Student: The target is a bacterial helix-turn-helix conjugative transposon-like domain-containing protein.

Target sequence: MAKDYGYPAYEKIVNASNGNEQAIKEILRFYDGYISKLCLRPFYHENGKVSMRIDEELKGEVQTELMKAMLKFEPKVK

Starting nanobody sequence, numbered sequentially: QVQLQESGGGLVQAGGSLRLSCAASGSISSLNAVGWYRQAPGKEREFVAAILLIGLILYRDSVKGRFTISRDNAKNTVYLQMNSLKPEDTAVYYCAADRRREYDDYDYWGQGTQVTVSS

This is the structural model for those sequences.
């Protein structure tokens, strides 16, 4: 089965929980498309046209919550 | 592929509680994210809460502290516990799943369950 090589590996999540800046950045990038999709809102123009816009305030809030979740992640030691 | 079925909606007084369930026909442990969205009449659909791969959890700020998302892998079900409900929480609530193996994957959506909060 083919895998998405951008998929966060457990080890990358562990590194992010320890404050590794590159790991945090990569996980944010992996979820950026999903988070942007969560934050889309229709904008209705006067002429009846509709455009989809990202609610940037909401997106920032969601990104902040994701970073908090990464730093709170507690890896299990075997 | 994955089919989602919401349940648990209904009529409740302000300040009350409801628990929504989203039962999946496929394994939820392979999903990139599972989340709850809502749409009130005349408004756009909006994000409420999501549980990401490995259990990372996100909430829309307006529901944080009142709503709790959780997952039971044994029952293949995601829950949304809604406490301290307000009339502005009235909406059709949808469960949606994102199975992204590549960046062009598509979402799976349930049919929705109505939540009505009376004052």
């Amino acid at each position: 089965m083919a895998k998405d090589y951008g998929y966060p590996a457990y080890e990358k999540i562990v590194n992010a929980s320890n404050g590794n800046e590159q790991a945090i950045k990569e996980i944010l990038r992996f979820y950026d498309g999903y988070i942007s999709k969560l934050c889309l809102r229709p904008f209705y123009h006067e002429n009846g046209k509709v455009s989809m816009r990202i609610d940037e305030e909401l997106k920032g809030e969601v990104q902040t919550e994701l970073m908090k979740a990464m730093l709170k992640f507690e890896p299990k030691v075997k | 592929q994955v089919q989602l079925q919401e349940s648990g909606g209904g009529l409740v007084q302000a300040g009350g509680s409801l628990r929504l369930s989203c039962a999946a026909s496929g394994s939820i442990s392979s999903l990139n994210a599972v989340g709850w969205y809502r749409q009130a009449p005349g408004k756009e659909r909006e994000f409420v809460a999501a549980i990401l791969l490995i259990g990372l959890i996100l909430y829309r700020d307006s529901v944080k502290g009142r709503f709790t998302i959780s997952r039971d892998n044994a029952k293949n079900t995601v829950y949304l516990q809604m406490n301290s409900l307000k009339p502005e929480d009235t909406a059709v609530y949808y469960c949606a799943a994102d199975r992204r193996r590549e960046y062009d994957d598509y979402d799976y959506w349930g049919q929705g369950t109505q939540v009505t909060v009376s004052s």

All structures and binding effects here are computed predictions, not experimental measurements.

What does the binder mutation L56A do?

Tutor: Predicted affinity stays about the same, so the starting sequence remains the parent sequence. Ala56, in CDR2, only grazes target Leu66 and Ala69. The starting nanobody cannot be placed reliably on the target, so what the longer leucine does there is unknown.

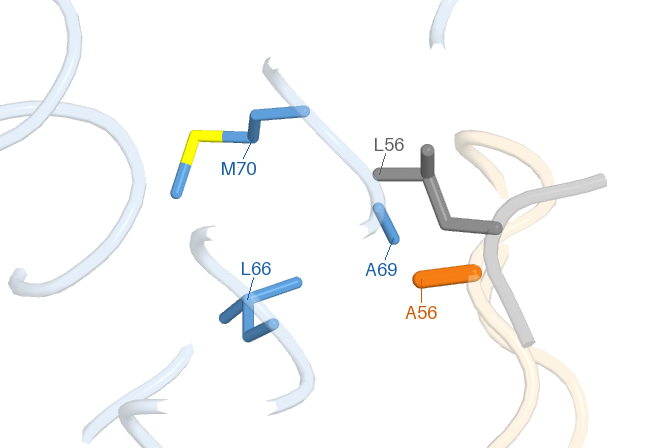
L56A near target Leu66, Ala69 and Met70, with the old side chain gray, the new one orange and target residues blue. Dashes in these pictures mark polar contacts in a single prediction; the discussion ignores those that don't recur across predictions.

Student: What about L52W in CDR2 together with E102N in CDR3?

Tutor: The pair is predicted to impair binding and is dropped. It adds a bulky ring at one site and removes a negative charge at the other. Neither this variant nor the parent sequence has a trustworthy bound structure, so contacts cannot explain the result.

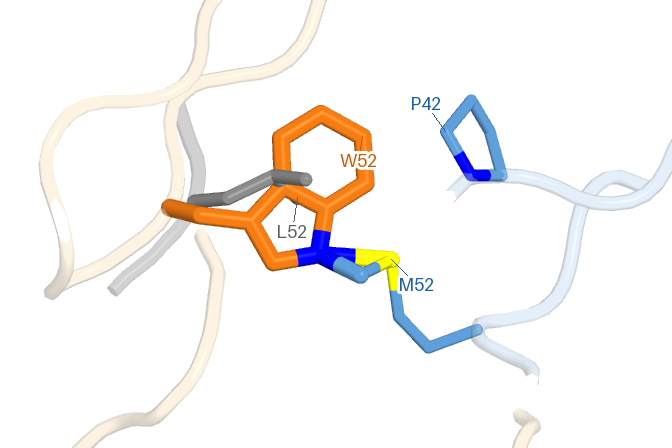
L52W near target Pro42 and Met52, with the earlier binder overlaid on the variant's pose.

Student: And L53G in CDR2 with R100S in CDR3?

Tutor: There is little change in predicted affinity, and the parent sequence stays. Both mutations trade a long side chain for little or none. Binder Gly53 makes no lasting contact, while Ser100 just brushes target Tyr5.

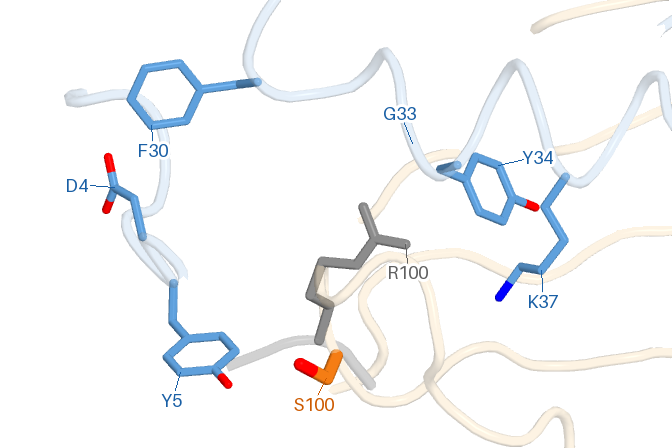
R100S with nearby target residues, including Tyr5, Phe30 and Tyr34.

Student: How does Y59A, in CDR2, fare?

Tutor: It is predicted to improve binding, and this variant becomes the parent sequence. The nanobody now has a well-defined position on the target. Ala59 itself hardly reaches target Glu65, so its own contact is unlikely to explain the gain. One inference is that the large tyrosine ring gets in the way of this docking arrangement.

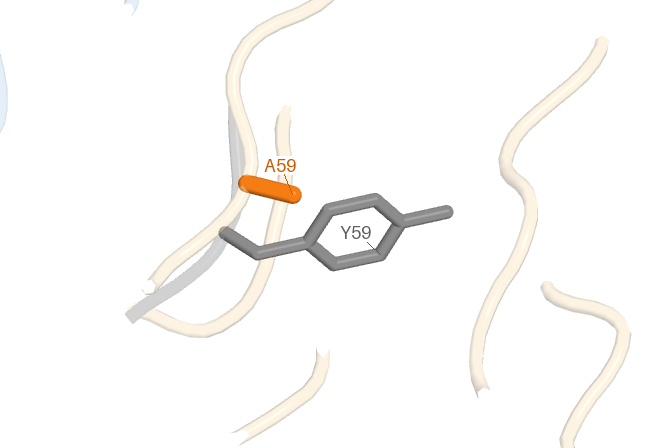
Y59A, with no target residue close enough to be drawn.

Student: Suppose L52G is combined with D98L in CDR3.

Tutor: Predicted affinity decreases sharply, so neither is kept. In the parent sequence, binder Leu52 rests against target Tyr31 and Tyr34, while binder Asp98 touches that same Tyr34 and forms a salt bridge with target Lys37. Glycine has no side chain to pack, and leucine has no charge to pair. The variant no longer docks reliably, and either loss could be responsible.

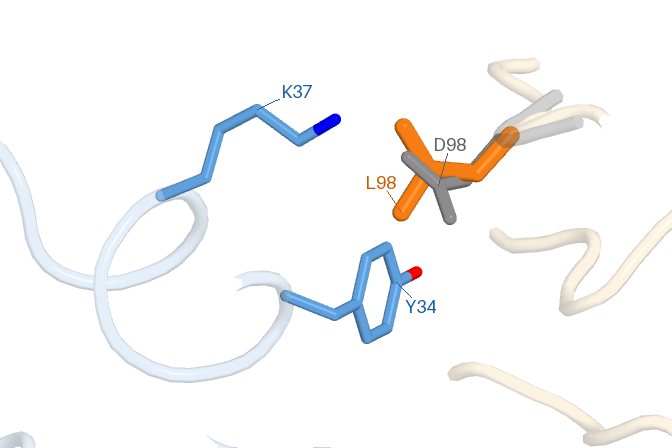
D98L beside target Tyr34 and Lys37, with the variant overlaid on the earlier pose.

Student: What happens with L53R plus R101E in CDR3?

Tutor: Predicted affinity increases, and both enter the parent sequence. Binder Leu53 lies against target Tyr7 and Phe30, with a backbone hydrogen bond to Tyr31. Arg53 keeps the Tyr7 contact and forms a salt bridge with Asp4 in the target's N-terminal loop. Binder Arg101 touches target Tyr5, Gly6 and Phe30, whereas Glu101 has no regular partner.

Other binder residues shift too. Ile54 moves from target Tyr10 to Tyr31, Leu56 gains target Leu66, and Asn32 loses its Phe30 packing and backbone hydrogen bond to Tyr31. The new charge pair is a plausible contributor, but the two mutations cannot be judged separately.

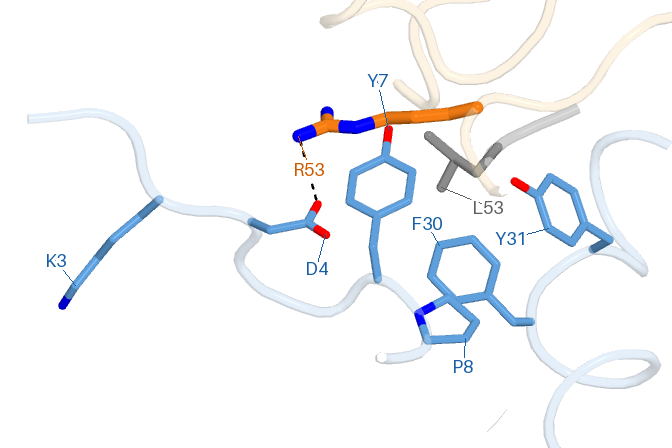
L53R among target residues including Asp4, Tyr7, Phe30 and Tyr31.

Student: What does L52G do on its own?

Tutor: It is predicted to impair binding severely and is discarded. The leucine that lies against target Tyr31 and Tyr34 is gone, and so is any dependable bound pose. Binder Asp98 is still present, so losing this one side chain is enough. It probably anchors CDR2 against the two aromatic rings.

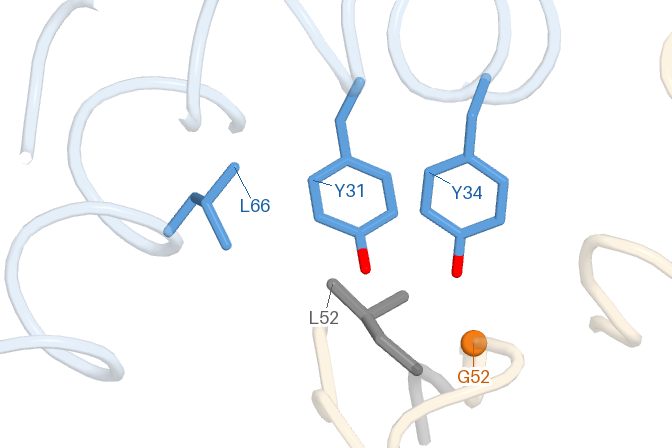
L52G beside target Tyr31, Tyr34 and Leu66.

Student: How about I57R in CDR2 with D98F?

Tutor: A large decrease in predicted affinity rules this variant out, and its placement is uncertain. Binder Ile57 only skims target Ala69, whereas Asp98 pairs with target Lys37, a salt bridge phenylalanine cannot make. That makes the lost charge a reasonable suspect, although a long, charged arginine at position 57 might also interfere.

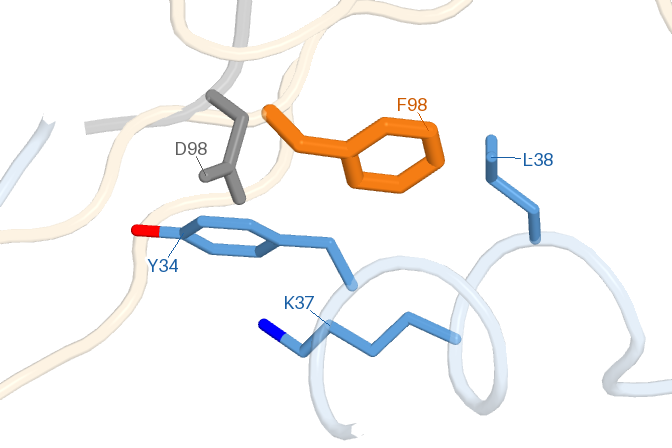
D98F near target Tyr34, Lys37 and Leu38.

Student: And N32K in CDR1 with I54M in CDR2?

Tutor: Together they are predicted to impair binding greatly, and the parent sequence stands. Binder Asn32 touches target Tyr7 and hydrogen-bonds to Tyr31. Lys32 lies against both, hydrogen-bonds to them through its backbone, and adds packing and a hydrogen bond at target Phe30. Met54 meets the same target residues as Ile54: Pro8, Ile13 and Tyr31. These contacts do not explain the loss, a reminder that touching more residues need not mean fitting better.

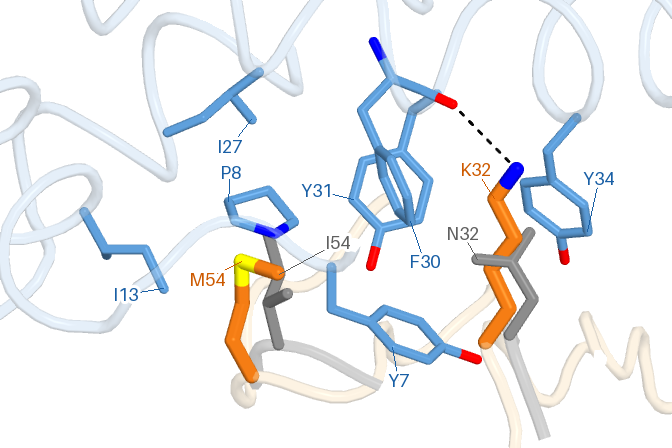
N32K and I54M with target residues including Tyr7, Pro8, Ile13, Phe30 and Tyr31.

Student: What if I54F is paired with L56I?

Tutor: Predicted affinity decreases, so both are left behind. Binder Leu56 sits on a hydrophobic patch of target Leu66, Ala69, Met70 and Phe73, but Ile56 touches Ile13 instead. Phe54 keeps target Ile13 while exchanging Pro8 and Tyr31 for Tyr10, and binder Asp61 loses its packing against target Glu61. Both new residues are hydrophobic, which suggests that size and branching matter here too.

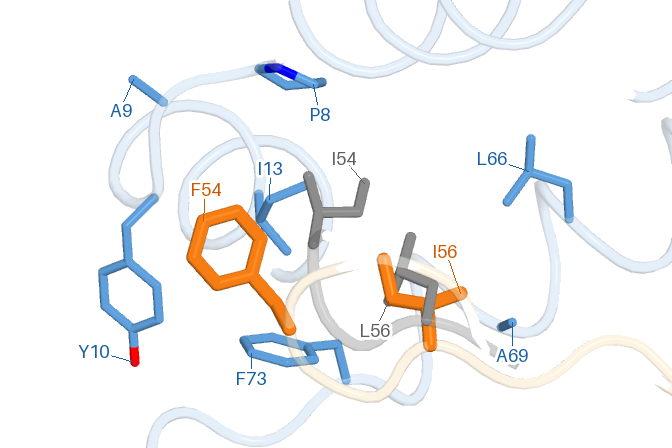
I54F and L56I with target residues including Tyr10, Ile13, Leu66 and Phe73.

Student: What is the effect of L52M?

Tutor: It is predicted to impair binding, though less than glycine, and is not adopted. Met52 still meets target Tyr31 but touches Leu66 in place of Tyr34. Its flexible, unbranched chain seems only a partial substitute for a leucine that reaches both tyrosines.

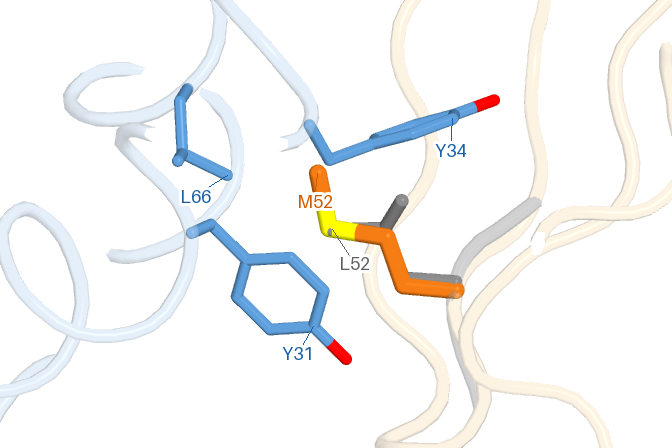
L52M beside target Tyr31, Tyr34 and Leu66.

Student: And L52I, together with V34T in CDR1?

Tutor: Predicted affinity decreases steeply, leaving the parent sequence as it is. No reliable complex emerges. Isoleucine branches closer to the backbone than leucine and may fit the target's tyrosine pair poorly. However, binder Val34, which lightly touches target Tyr34, also becomes more polar, so the blame cannot be assigned.

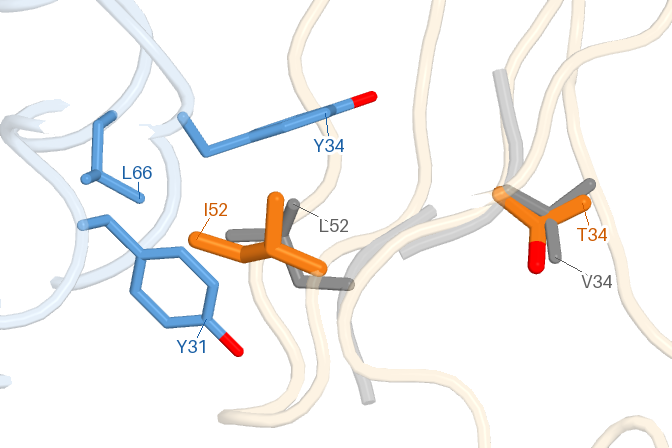
L52I and V34T near target Tyr31, Tyr34 and Leu66, with the variant overlaid on the earlier pose.

Student: What comes of L31Q in CDR1 with R100K?

Tutor: Predicted binding is essentially unchanged, and neither is carried forward. Gln31 gives up the leucine's faint contact with target Tyr7. Lys100 lies against target Phe30 as arginine does, adding a hydrogen bond to its backbone and contact with Tyr5. Binder Asn32 switches its hydrogen bond from target Tyr31 to Tyr7. Either long, positive side chain appears acceptable at position 100.

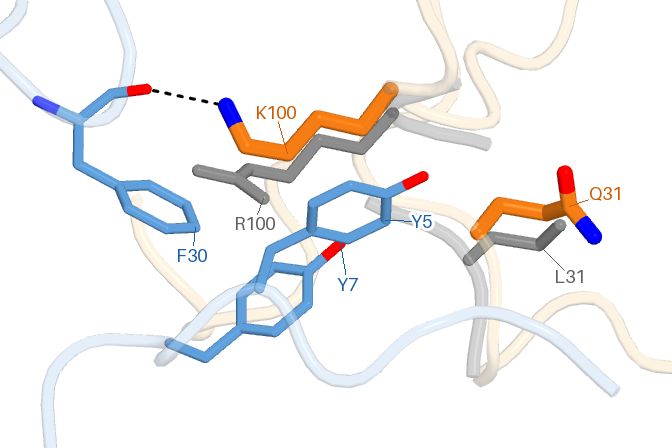
R100K and L31Q near target Tyr5, Tyr7 and Phe30.

Student: How does L52A compare with the parent sequence?

Tutor: It is predicted to impair binding strongly and is rejected. As with glycine, the nanobody has no settled position. A methyl group is presumably too short to reach across target Tyr31 and Tyr34 as leucine does.

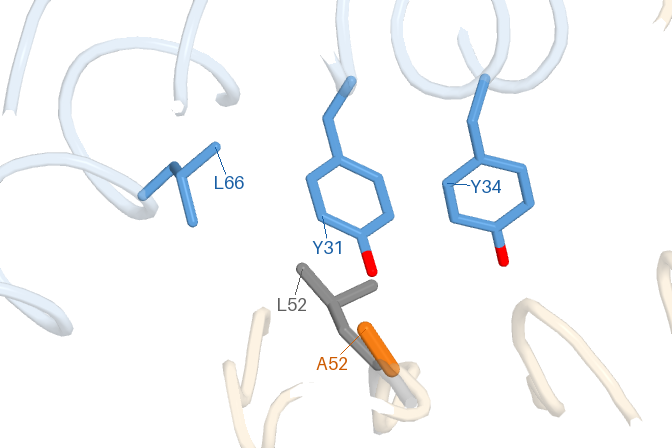
L52A near target Tyr31, Tyr34 and Leu66, with the variant overlaid on the earlier pose.

Student: What about R53M with R100M?

Tutor: Predicted affinity decreases greatly, so both arginines stay. Met53 retains contact with target Tyr7 but loses the salt bridge to Asp4. Met100 keeps target Phe30 and adds Tyr7. Since packing survives, the missing positive charges are the likelier cause, though neither site is tested alone.

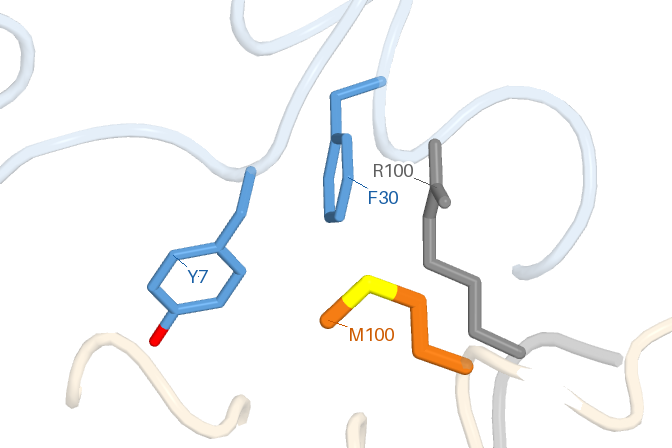
R100M beside target Tyr7 and Phe30.

Student: And N32R with I57V?

Tutor: Predicted affinity holds roughly level, and the parent sequence is retained. Arg32 spreads across target Tyr7, Phe30, Tyr31 and Tyr34, but brings its positive charge near target Lys37. Val57, like isoleucine, scarcely meets target Ala69. Elsewhere, binder Glu102 gains target Tyr5 while binder Leu56 loses target Leu66. The gains and costs may cancel.

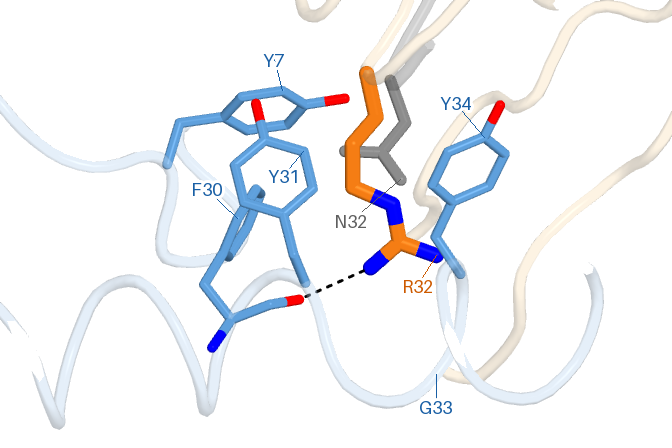
N32R among target residues including Tyr7, Phe30, Tyr31 and Tyr34.

Student: What do R53K and I57T do together?

Tutor: They are predicted to improve binding, giving a new parent sequence. Lys53 preserves the salt bridge with target Asp4 and the packing against Tyr7, and Thr57 remains at the fringe of target Ala69. Binder Asn32 moves its hydrogen bond from target Tyr31 to Tyr7, but it also does so in the L31Q and R100K variant without benefit. The contacts therefore leave the gain unexplained, and neither mutation can take sole credit.

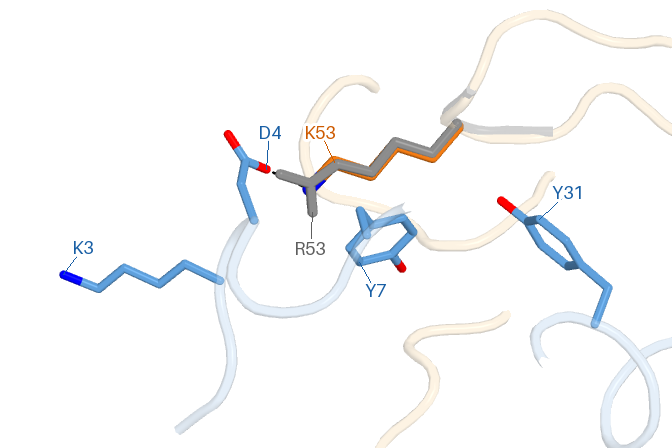
R53K near target Lys3, Asp4, Tyr7 and Tyr31.

Student: What does G35F, in CDR1, do?

Tutor: Predicted affinity decreases sharply, and glycine stays. Binder Gly35 is just within reach of target Tyr34, and with phenylalanine there the complex becomes poorly defined. There may be no room for a ring, either against the target helix or within the nanobody itself.

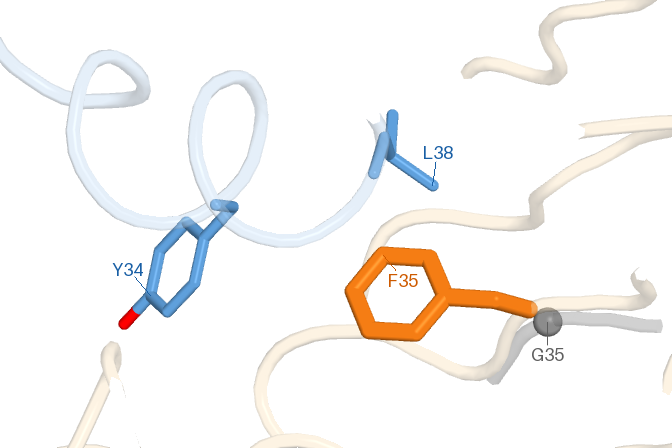
G35F beside target Tyr34 and Leu38.

Student: Which sequence ranks best overall?

Tutor: The variant carrying L53K, I57T, Y59A and R101E relative to the start. Its predicted affinity is far higher, and its interface is modelled with confidence.

Its sequence is: QVQLQESGGGLVQAGGSLRLSCAASGSISSLNAVGWYRQAPGKEREFVAAILKIGLTLARDSVKGRFTISRDNAKNTVYLQMNSLKPEDTAVYYCAADRREEYDDYDYWGQGTQVTVSS

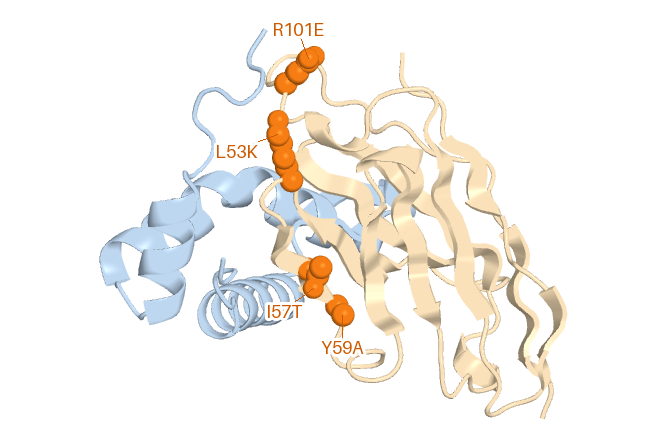
The whole complex, with the target pale blue, the binder pale orange and side chains that differ from the start as orange spheres.

Student: So what does this target want from a binder?

Tutor: The predictions favor closely fitted hydrophobic side chains in CDR2. The clearest case is Leu52 against target Tyr31 and Tyr34, where glycine, alanine and methionine each do worse. Binder Ile54 covers target Ile13 and Tyr31, and Leu56 covers target Leu66, Ala69, Met70 and Phe73.

Around that core, they favor complementary charges: lysine or arginine at binder position 53 for target Asp4, and Asp98 for target Lys37. A long, positive residue at position 100 suits target Phe30. These preferences come from paired mutations and are less certain. Unvaried binder residues add modelled salt bridges to the target, Asp107 to Lys37, Glu44 to Arg41, Arg60 to Glu61 and Lys64 to Glu65, while framework Tyr37 and Phe47 cover target Leu38.

The predictions also favor small residues at binder positions 35 and 59. They argue against aromatic rings at those sites, shrinking or reshaping Leu52, neutralizing the charge pairs, and assuming that one hydrophobic side chain can stand in for another.